Engineer: Which surface of the target does this antibody Fv cover?

Analyst: A mostly helical patch, with its adjoining loops, on a bacterial inducible methylated-DNA--protein-cysteine methyltransferase. It presents aromatic, amide and positively charged side chains. The structures are predictions, and each binding outcome is computed from their interfaces rather than measured.

Engineer: The target sequence is: MNHGFFEQVYQIVAKIPEGQVATYSQIARALEQPHNARVVGWAMRQAPADRNLPCHRVVKKTGELAPAFTEQRALLENEGVPFDTRGRVQLTACNWNQ

The starting Fv, our initial baseline, is: VH: QVQLQESGPGLVKPSETLSLTCTVSGFSVTTSSLHWVRQAPGKGLEWLGVIIFLGTILYNTPFTSRLTISVDTSKNQFSLKLSSVTAADTAVYYCAREGSDSFAHWGQGTLVTVSS VL: EIVLTQSPDFQSVTPKEKVTITCRASQSVDDYLHWYQQKPDQSPKLLIKHATTLVSGIPSRFSGSGSGTDFTLTINSLEAEDAATYYCQQIWDSPPTFGQGTKLEIK

Predicted complex (target, then binder):
Amino acid sequence: MNHGFFEQVYQIVAKIPEGQVATYSQIARALEQPHNARVVGWAMRQAPADRNLPCHRVVKKTGELAPAFTEQRALLENEGVPFDTRGRVQLTACNWNQ
Amino acid sequence: QVQLQESGPGLVKPSETLSLTCTVSGFSVTTSSLHWVRQAPGKGLEWLGVIIFLGTILYNTPFTSRLTISVDTSKNQFSLKLSSVTAADTAVYYCAREGSDSFAHWGQGTLVTVSS
Amino acid sequence: EIVLTQSPDFQSVTPKEKVTITCRASQSVDDYLHWYQQKPDQSPKLLIKHATTLVSGIPSRFSGSGSGTDFTLTINSLEAEDAATYYCQQIWDSPPTFGQGTKLEIK
């Protein structure tokens, strides 16, 4: 396992506040890797379960959820995250600015 | 104008280390994700690993104990070492440059045969 | 890891015919599915990226469709130079994986 970049991803994800979301692209840019949003996705899917990371708070730049993360919507709704009629997160209302 | 070219010995003895270099031109090794892929004769394509911006390296799981990928920025090269080779490692080895999440540019490939 | 299963493994085709090759992923890869053409003794050549986007310089007779788990490469009017092996690839998750290949030959 590579501890460098993946660990940096996990450290940022751990800071996303309840009720807010960040995109894969935002995390990649914050780590000075603006072209590597896909690798952020790789890190998220390998996140250690015992870290209890708020992985549900990471979404696509369109507001779309991860297709295989079936409980993601319910977790976000329980935190008050708003969705549009197409099932996408309304990013303007809850996008984490840091 | 973008070019990648693999080089290295075509014959390696079993149990030894296979060592290859990809020399690139038309771009810097520091600005792209660069992959190694191999293809055994008559077989399909197998991804080996990638070096990502700032030297982050990911390996395909079966190779983690034997494979080392590295970069030499001064020579605009990236390299592959595969230790403890067997006949199963006989393949054409390709380096490839990623663009838009796809492998847009490939080297011509170099055949490495593992034989006594 | 995500397994890509192509169908058929091999097809012998007549020029001008429509050819369809399918790729089924063992789990959703969204649109992170690419198609490559490989002719004998050559490296793979990217044809379609992100399931549907034709790469610049690739003839318009090639097209891709699908998302999620089921993808199709279509050659609408086969040319003799299209005899090759075709691979799908996912890069949605690590490790990136390729389908087993589909070999097209000209009758």
């Amino acid at each position: 396992m590579n501890h460098g970049f993946f660990e940096q991803v996990y450290q940022i994800v751990a800071k996303i506040p309840e009720g807010q979301v960040a995109t894969y692209s935002q995390i990649a840019r914050a780590l000075e890797q603006p072209h590597n949003a896909r690798v952020v996705g790789w890190a998220m899917r390998q996140a250690p379960a015992d870290r209890n990371l708020p992985c549900h708070r990471v979404v696509k730049k369109t507001g779309e959820l991860a297709p295989a993360f079936t409980e993601q919507r319910a977790l976000l709704e329980n935190e008050g995250v708003p969705f549009d009629t197409r099932g996408r997160v309304q990013l303007t209302a809850c996008n984490w600015n840091q | 104008q973008v070019q990648l070219q693999e080089s290295g010995p075509g014959l390696v003895k079993p149990s030894e280390t296979l060592s290859l270099t990809c020399t690139v031109s038309g771009f810097s090794v520091t600005t792209s994700s660069l992959h190694w892929v191999r293809q055994a004769p008559g077989k399909g394509l197998e991804w080996l690993g990638v070096i990502i911006f700032l030297g982050t390296i990911l390996y395909n799981t079966p190779f983690t104990s034997r494979l080392t990928i590295s970069v030499d920025t001064s020579k605009n090269q990236f390299s592959l070492k595969l230790s403890s080779v067997t006949a199963a490692d006989t393949a054409v080895y390709y380096c490839a440059r990623e663009g838009s999440d796809s492998f847009a540019h490939w080297g011509q490939g170099t055949l490495v045969t593992v034989s006594s | 890891e995500i397994v890509l299963t192509q169908s058929p493994d091999f097809q012998s085709v007549t020029p001008k015919e429509k050819v369809t090759i399918t790729c089924r992923a063992s789990q959703s890869v969204d649109d992170y599915l690419h198609w490559y053409q490989q002719k004998p003794d050559q490296s793979p050549k990217l044809l379609i990226k992100h399931a549907t986007t034709l790469v610049s310089g690739i003839p318009s007779r090639f097209s891709g469709s699908g998302s999620g788990t089921d993808f199709t490469l279509t050659i609408n009017s086969l040319e003799a130079e299209d005899a090759a092996t075709y691979y799908c690839q996912q890069i949605w998750d690590s490790p990136p994986t390729f389908g087993q290949g589909t070999k097209l030959e000209i009758k």

How do they meet?

Analyst: Numbering runs sequentially along each chain, not by an antibody scheme, and binder residues are marked heavy or light. Heavy CDR-H2 lies against target F6, Q33 and W42, while CDR-H3 faces R38. Light CDR-L1 reaches target R38 and K60, and CDR-L3 runs along R38, W42 and R45.

Engineer: What does D to W at heavy position 101, in CDR-H3, do?

Analyst: Predicted binding is far weaker. The aspartate rests against target R38 and forms a salt bridge with it, whereas the variant has no reliable placement. Tryptophan removes the charge and adds bulk, and either could be responsible.

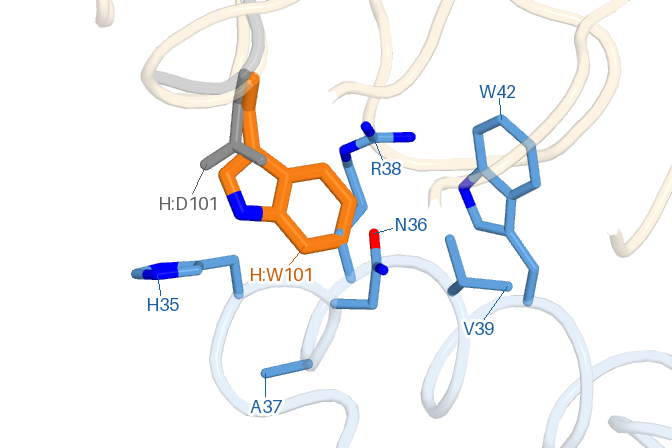
Heavy D to W at position 101, overlaid on the baseline pose near target R38, with the old side chain gray, the new one orange and target residues blue. Throughout, dashed lines are the polar contacts of just the one model drawn; the text goes by what most predictions agree on, which may be fewer bonds.

Engineer: And T to I at heavy position 56, in CDR-H2?

Analyst: It underperforms in silico. The threonine only grazes target N2 and F5, and the variant's pose is uncertain, so contacts explain little. A small side chain with a hydroxyl may suit this spot better.

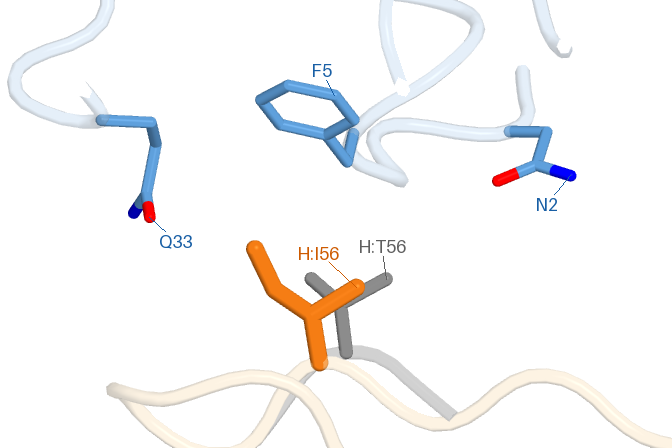
Heavy T to I at position 56, with target N2, F5 and Q33.

Engineer: Suppose we combine L to N at heavy position 58, D to L at heavy 101 and Y to D at light 32.

Analyst: The calculation strongly disfavors that. In the baseline, heavy L58 lies against target F6 and W42, while heavy D101 and light Y32 meet R38. No dependable bound structure emerges. Hydrophobic packing and a salt bridge are probably both lost, but the blame cannot be divided.

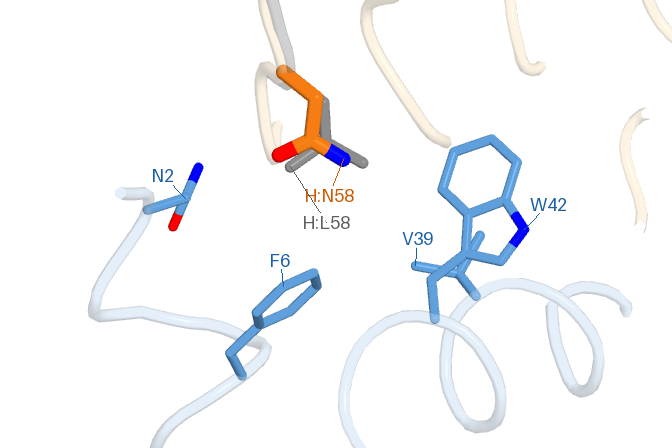
Heavy L to N at position 58, overlaid on the baseline pose near target F6 and W42.

Engineer: How about I to V at light position 91, in CDR-L3?

Analyst: Predicted affinity decreases sharply. The isoleucine contacts target R38 and W42, with a backbone hydrogen bond to W42. The valine variant cannot be placed with confidence. It is just one carbon smaller, which suggests that this space needs close filling.

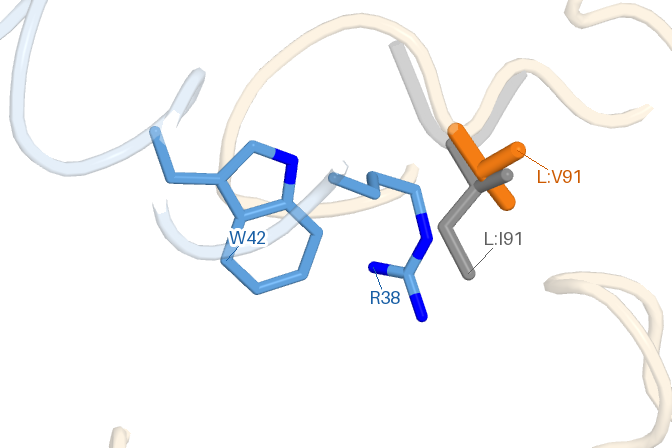
Light I to V at position 91, overlaid on the baseline pose beside target R38 and W42.

Engineer: What about I to S at heavy position 52, in CDR-H2?

Analyst: It underperforms badly in silico. The isoleucine merely brushes target V39, too little to explain such a drop, and the variant has no trustworthy pose. The hydrophobic side chain might help support the loop.

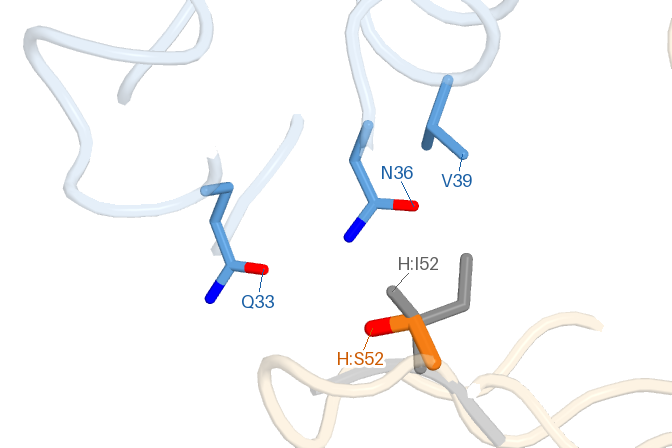
Heavy I to S at position 52, overlaid on the baseline pose near target Q33, N36 and V39.

Engineer: And W to H at light position 92, in CDR-L3?

Analyst: Predicted binding is stronger, and this becomes the baseline. Histidine keeps the backbone hydrogen bonds to target W42 and R45 but gives up tryptophan's packing against R45. Elsewhere, heavy T56 gains contact with target F6. Perhaps the smaller ring lets the Fv settle more comfortably.

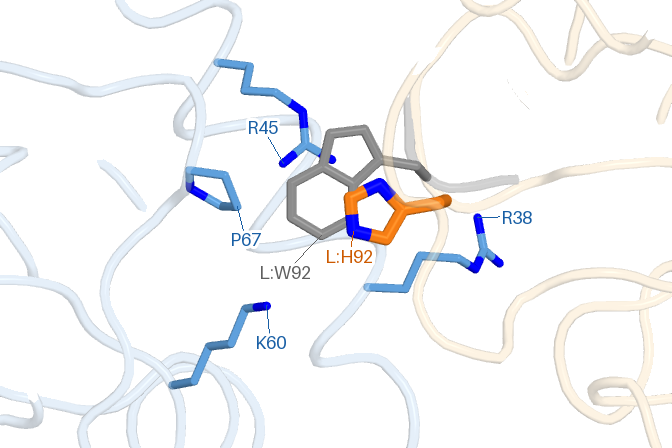
Light W to H at position 92, with target R38, R45 and K60.

Engineer: What does S to L at light position 94, in the same loop, do?

Analyst: Predicted affinity increases, so the leucine joins light H92 in the baseline. Serine touches target W42, while leucine also reaches Q46. That added nonpolar surface plausibly helps, although heavy I52 loses contact with target V39.

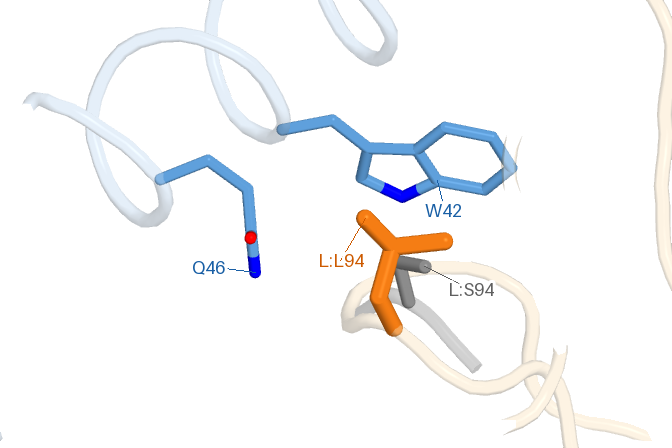
Light S to L at position 94, with target W42 and Q46.

Engineer: How does F to V at heavy position 53, in CDR-H2, fare?

Analyst: Predicted binding is about the same, and the baseline stays. Phenylalanine contacts target F5, Q33, N36 and V39, while valine retains only F5 and Q33. The ring's extra reach seems to add little.

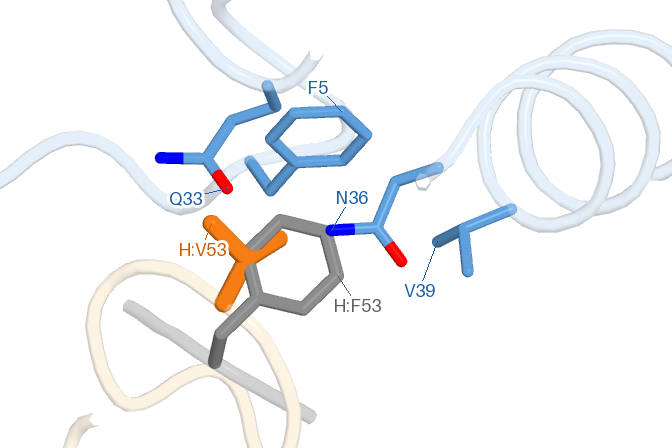
Heavy F to V at position 53, with target F5, Q33, N36 and V39.

Engineer: And I to W at heavy position 52?

Analyst: It is heavily disfavored by the calculation. In the current baseline, the isoleucine sits against target F5 and F6, and tryptophan leaves the pose unresolved. Together with the serine result, this suggests a need for a medium-sized hydrophobic side chain.

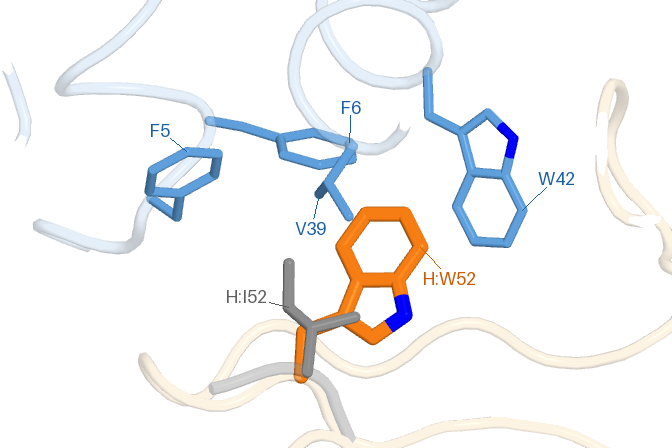
Heavy I to W at position 52, with target F5, F6, V39 and W42.

Engineer: What happens with I to S at light position 91?

Analyst: Predicted binding is much weaker. No reliable pose emerges, but a small polar serine presumably cannot replace isoleucine's packing against target R38 and W42. As with valine, lost hydrophobic volume is the likely cost.

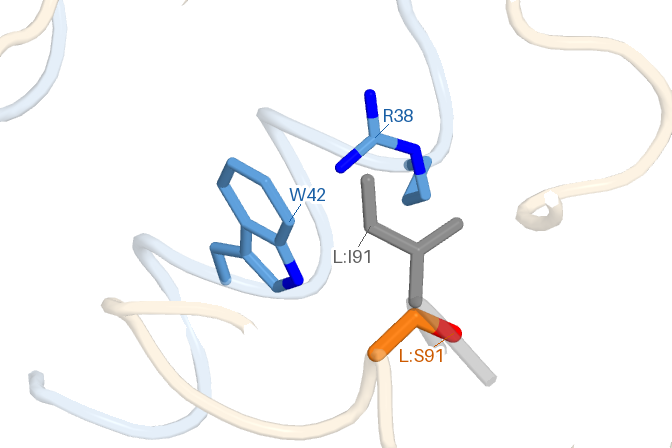
Light I to S at position 91, overlaid on the baseline pose beside target R38 and W42.

Engineer: How about Y to W at light position 32, in CDR-L1?

Analyst: Predicted affinity decreases. Either ring lies against target R38, as aromatics often do with arginine, but light I91 loses its packing against target W42. The larger ring may disturb the neighboring fit.

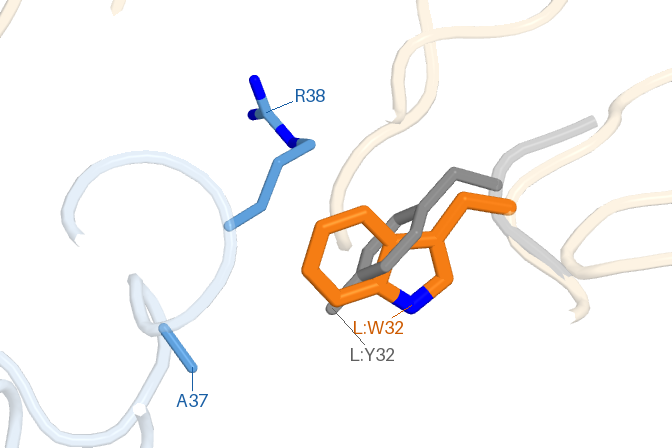
Light Y to W at position 32, with target A37 and R38.

Engineer: Take these heavy CDR-H2 mutations together: V to M at position 50, I to L at 57 and L to D at 58.

Analyst: That variant underperforms by a wide margin in silico. Beforehand, heavy V50 skims target W42, heavy I57 has no consistent contact, and heavy L58 covers target F6 and W42. Afterward, the pose is uncertain. A charge beside those rings could be costly, but no mutation is isolated.

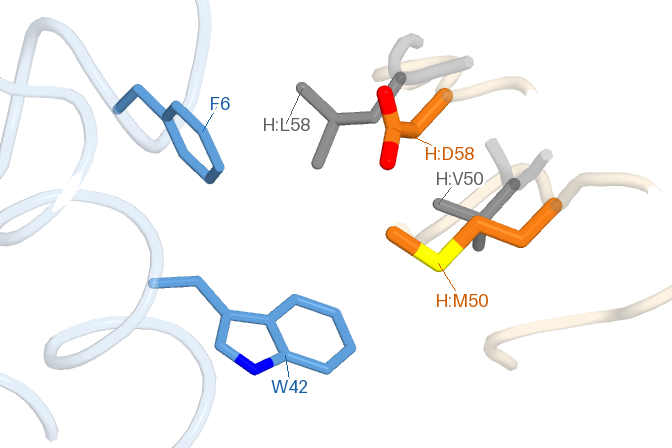
Heavy L to D at position 58 and V to M at 50, with target F6 and W42.

Engineer: And F to L at heavy position 53?

Analyst: Predicted affinity is essentially unchanged, so phenylalanine remains. Leucine keeps the contacts with target F5, Q33 and N36 and drops V39. This position apparently accepts hydrophobic side chains of several sizes.

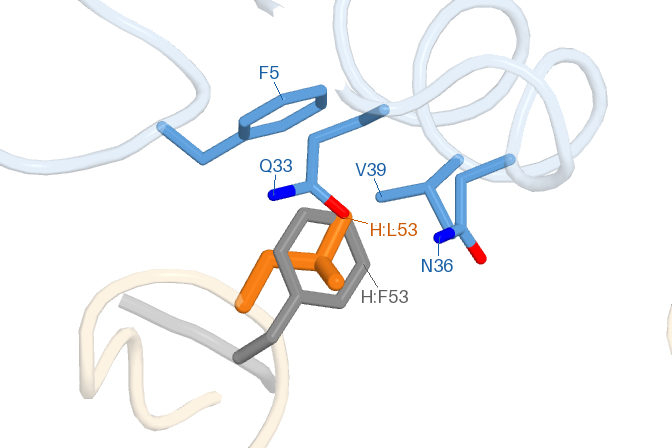
Heavy F to L at position 53, with target F5, Q33, N36 and V39.

Engineer: What does D to E at heavy position 101 do?

Analyst: The calculation disfavors it. Both acids touch target R38 and form a salt bridge with it, so the contacts do not explain the difference. Glutamate's extra length may make the pairing less comfortable.

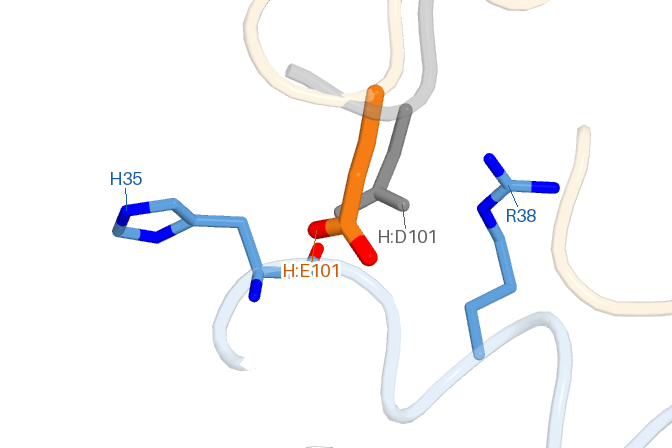
Heavy D to E at position 101, with target H35 and R38.

Engineer: And E to Y at heavy position 98, also in CDR-H3?

Analyst: Predicted affinity decreases steeply. The glutamate makes its own salt bridge to target R38, and the tyrosine variant has no credible placement. A bulky neutral ring probably cannot stand in for that charge, echoing tryptophan at heavy 101.

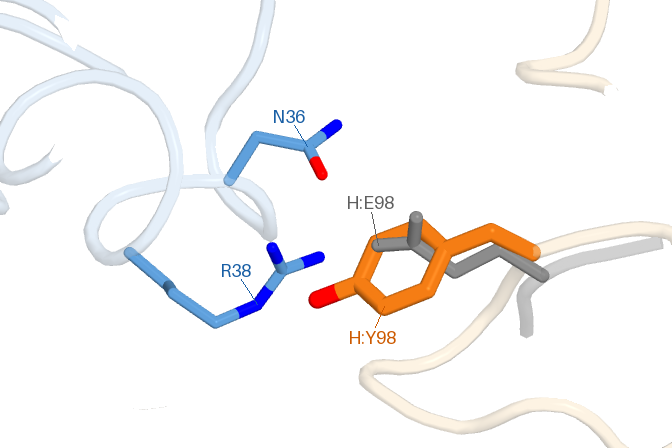
Heavy E to Y at position 98, overlaid on the baseline pose near target N36 and R38.

Engineer: What about F to V at heavy position 53, L to F at heavy 54 and L to Q at heavy 58?

Analyst: This CDR-H2 combination underperforms in silico. Heavy V53 keeps target F5 and Q33 but loses N36 and V39. Heavy F54 adds target G4 and Q8 to the existing F5 contact. Heavy Q58 keeps target F6 but trades W42 for a hydrogen bond to Q46, which light L94 no longer touches. Reduced cover of target W42 may outweigh the gains, though the effects are not separated.

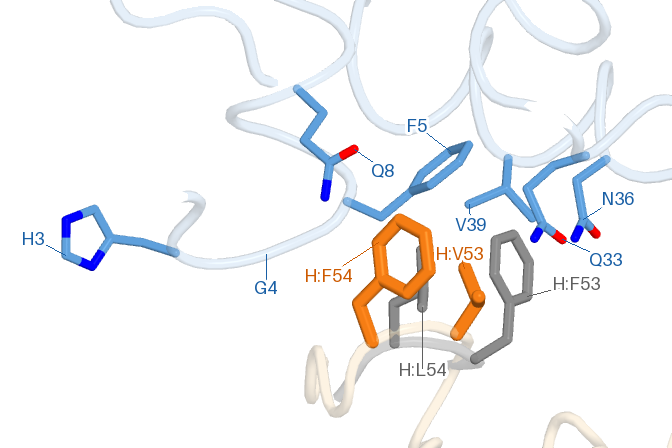
Heavy L to F at position 54 and F to V at 53, with target G4, F5, Q8 and Q33.

Engineer: How does D to S at light position 30, in CDR-L1, fare?

Analyst: Predicted binding is weaker. Aspartate forms a salt bridge with target K60, which serine hardly reaches. The missing charge pair is the likely reason.

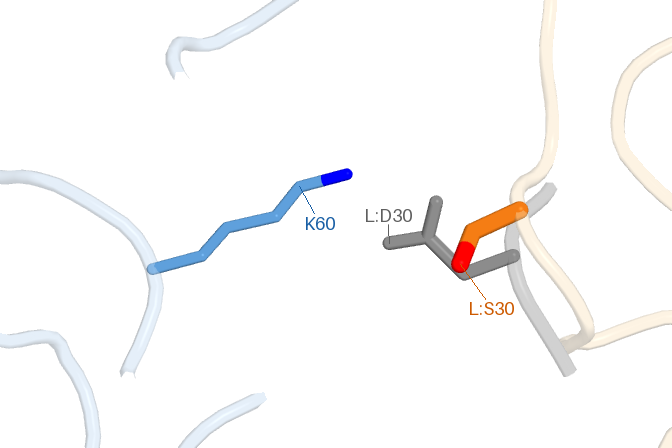
Light D to S at position 30, with target K60.

Engineer: Suppose we combine S to N at heavy position 33, F to V at heavy 53 and L to S at light 94.

Analyst: It greatly outperforms the baseline in silico and replaces it. In CDR-H1, heavy S33 has no steady partner, whereas the longer asparagine hydrogen-bonds to target N36. Heavy V53 keeps target F5 and Q33 while releasing N36 and V39, and light S94 keeps target W42 but not Q46. Elsewhere, heavy I52 regains target V39, heavy T56 hydrogen-bonds to the backbone of target F6, and light I91 adds a backbone hydrogen bond to target R38.

Alone, the valine makes little difference, and the calculation earlier favors leucine over serine at light 94. That hints at the asparagine, but no variant isolates it, and the mutations may work together.

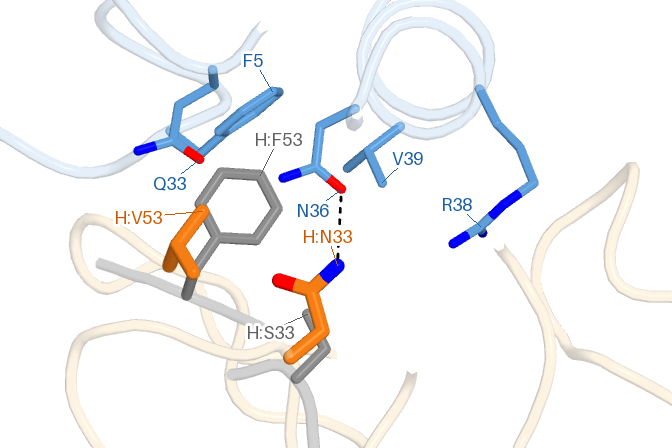
Heavy F to V at position 53 and S to N at 33, with target F5, Q33 and N36.

Engineer: Which design ranks highest overall?

Analyst: That one, with a confidently modelled interface and far stronger predicted binding than the start. It differs from the start by heavy N33, heavy V53 and light H92, since light 94 returns to serine. Its sequence is: VH: QVQLQESGPGLVKPSETLSLTCTVSGFSVTTSNLHWVRQAPGKGLEWLGVIIVLGTILYNTPFTSRLTISVDTSKNQFSLKLSSVTAADTAVYYCAREGSDSFAHWGQGTLVTVSS VL: EIVLTQSPDFQSVTPKEKVTITCRASQSVDDYLHWYQQKPDQSPKLLIKHATTLVSGIPSRFSGSGSGTDFTLTINSLEAEDAATYYCQQIHDSPPTFGQGTKLEIK

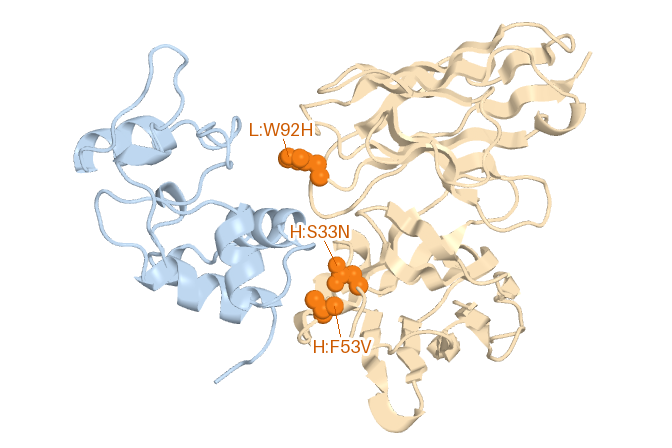
The whole final complex, with the target pale blue, the binder pale orange and side chains that differ from the start as orange spheres.

Engineer: So what does this target want from a binder?

Analyst: The predictions favor surrounding target R38 with acids, heavy E98 and D101, and with close packing from light Y32 and I91. They also favor an acid at light 30 for target K60. Light D93 pairs with target R45, though no variant tests it.

Over target F5, F6, V39 and W42, they favor medium-sized hydrophobic side chains: heavy I52, light I91 and probably heavy L58, which changes only in combinations. Heavy 53 tolerates phenylalanine, leucine or valine. Histidine is preferred to tryptophan at light 92, and the top design hydrogen-bonds to target N36 through heavy N33 and to the target backbone through heavy T56.

The calculations argue against removing the tested acids, lengthening heavy D101, shrinking light I91, enlarging light Y32, replacing heavy T56 with isoleucine, or making heavy I52 either small and polar or very bulky.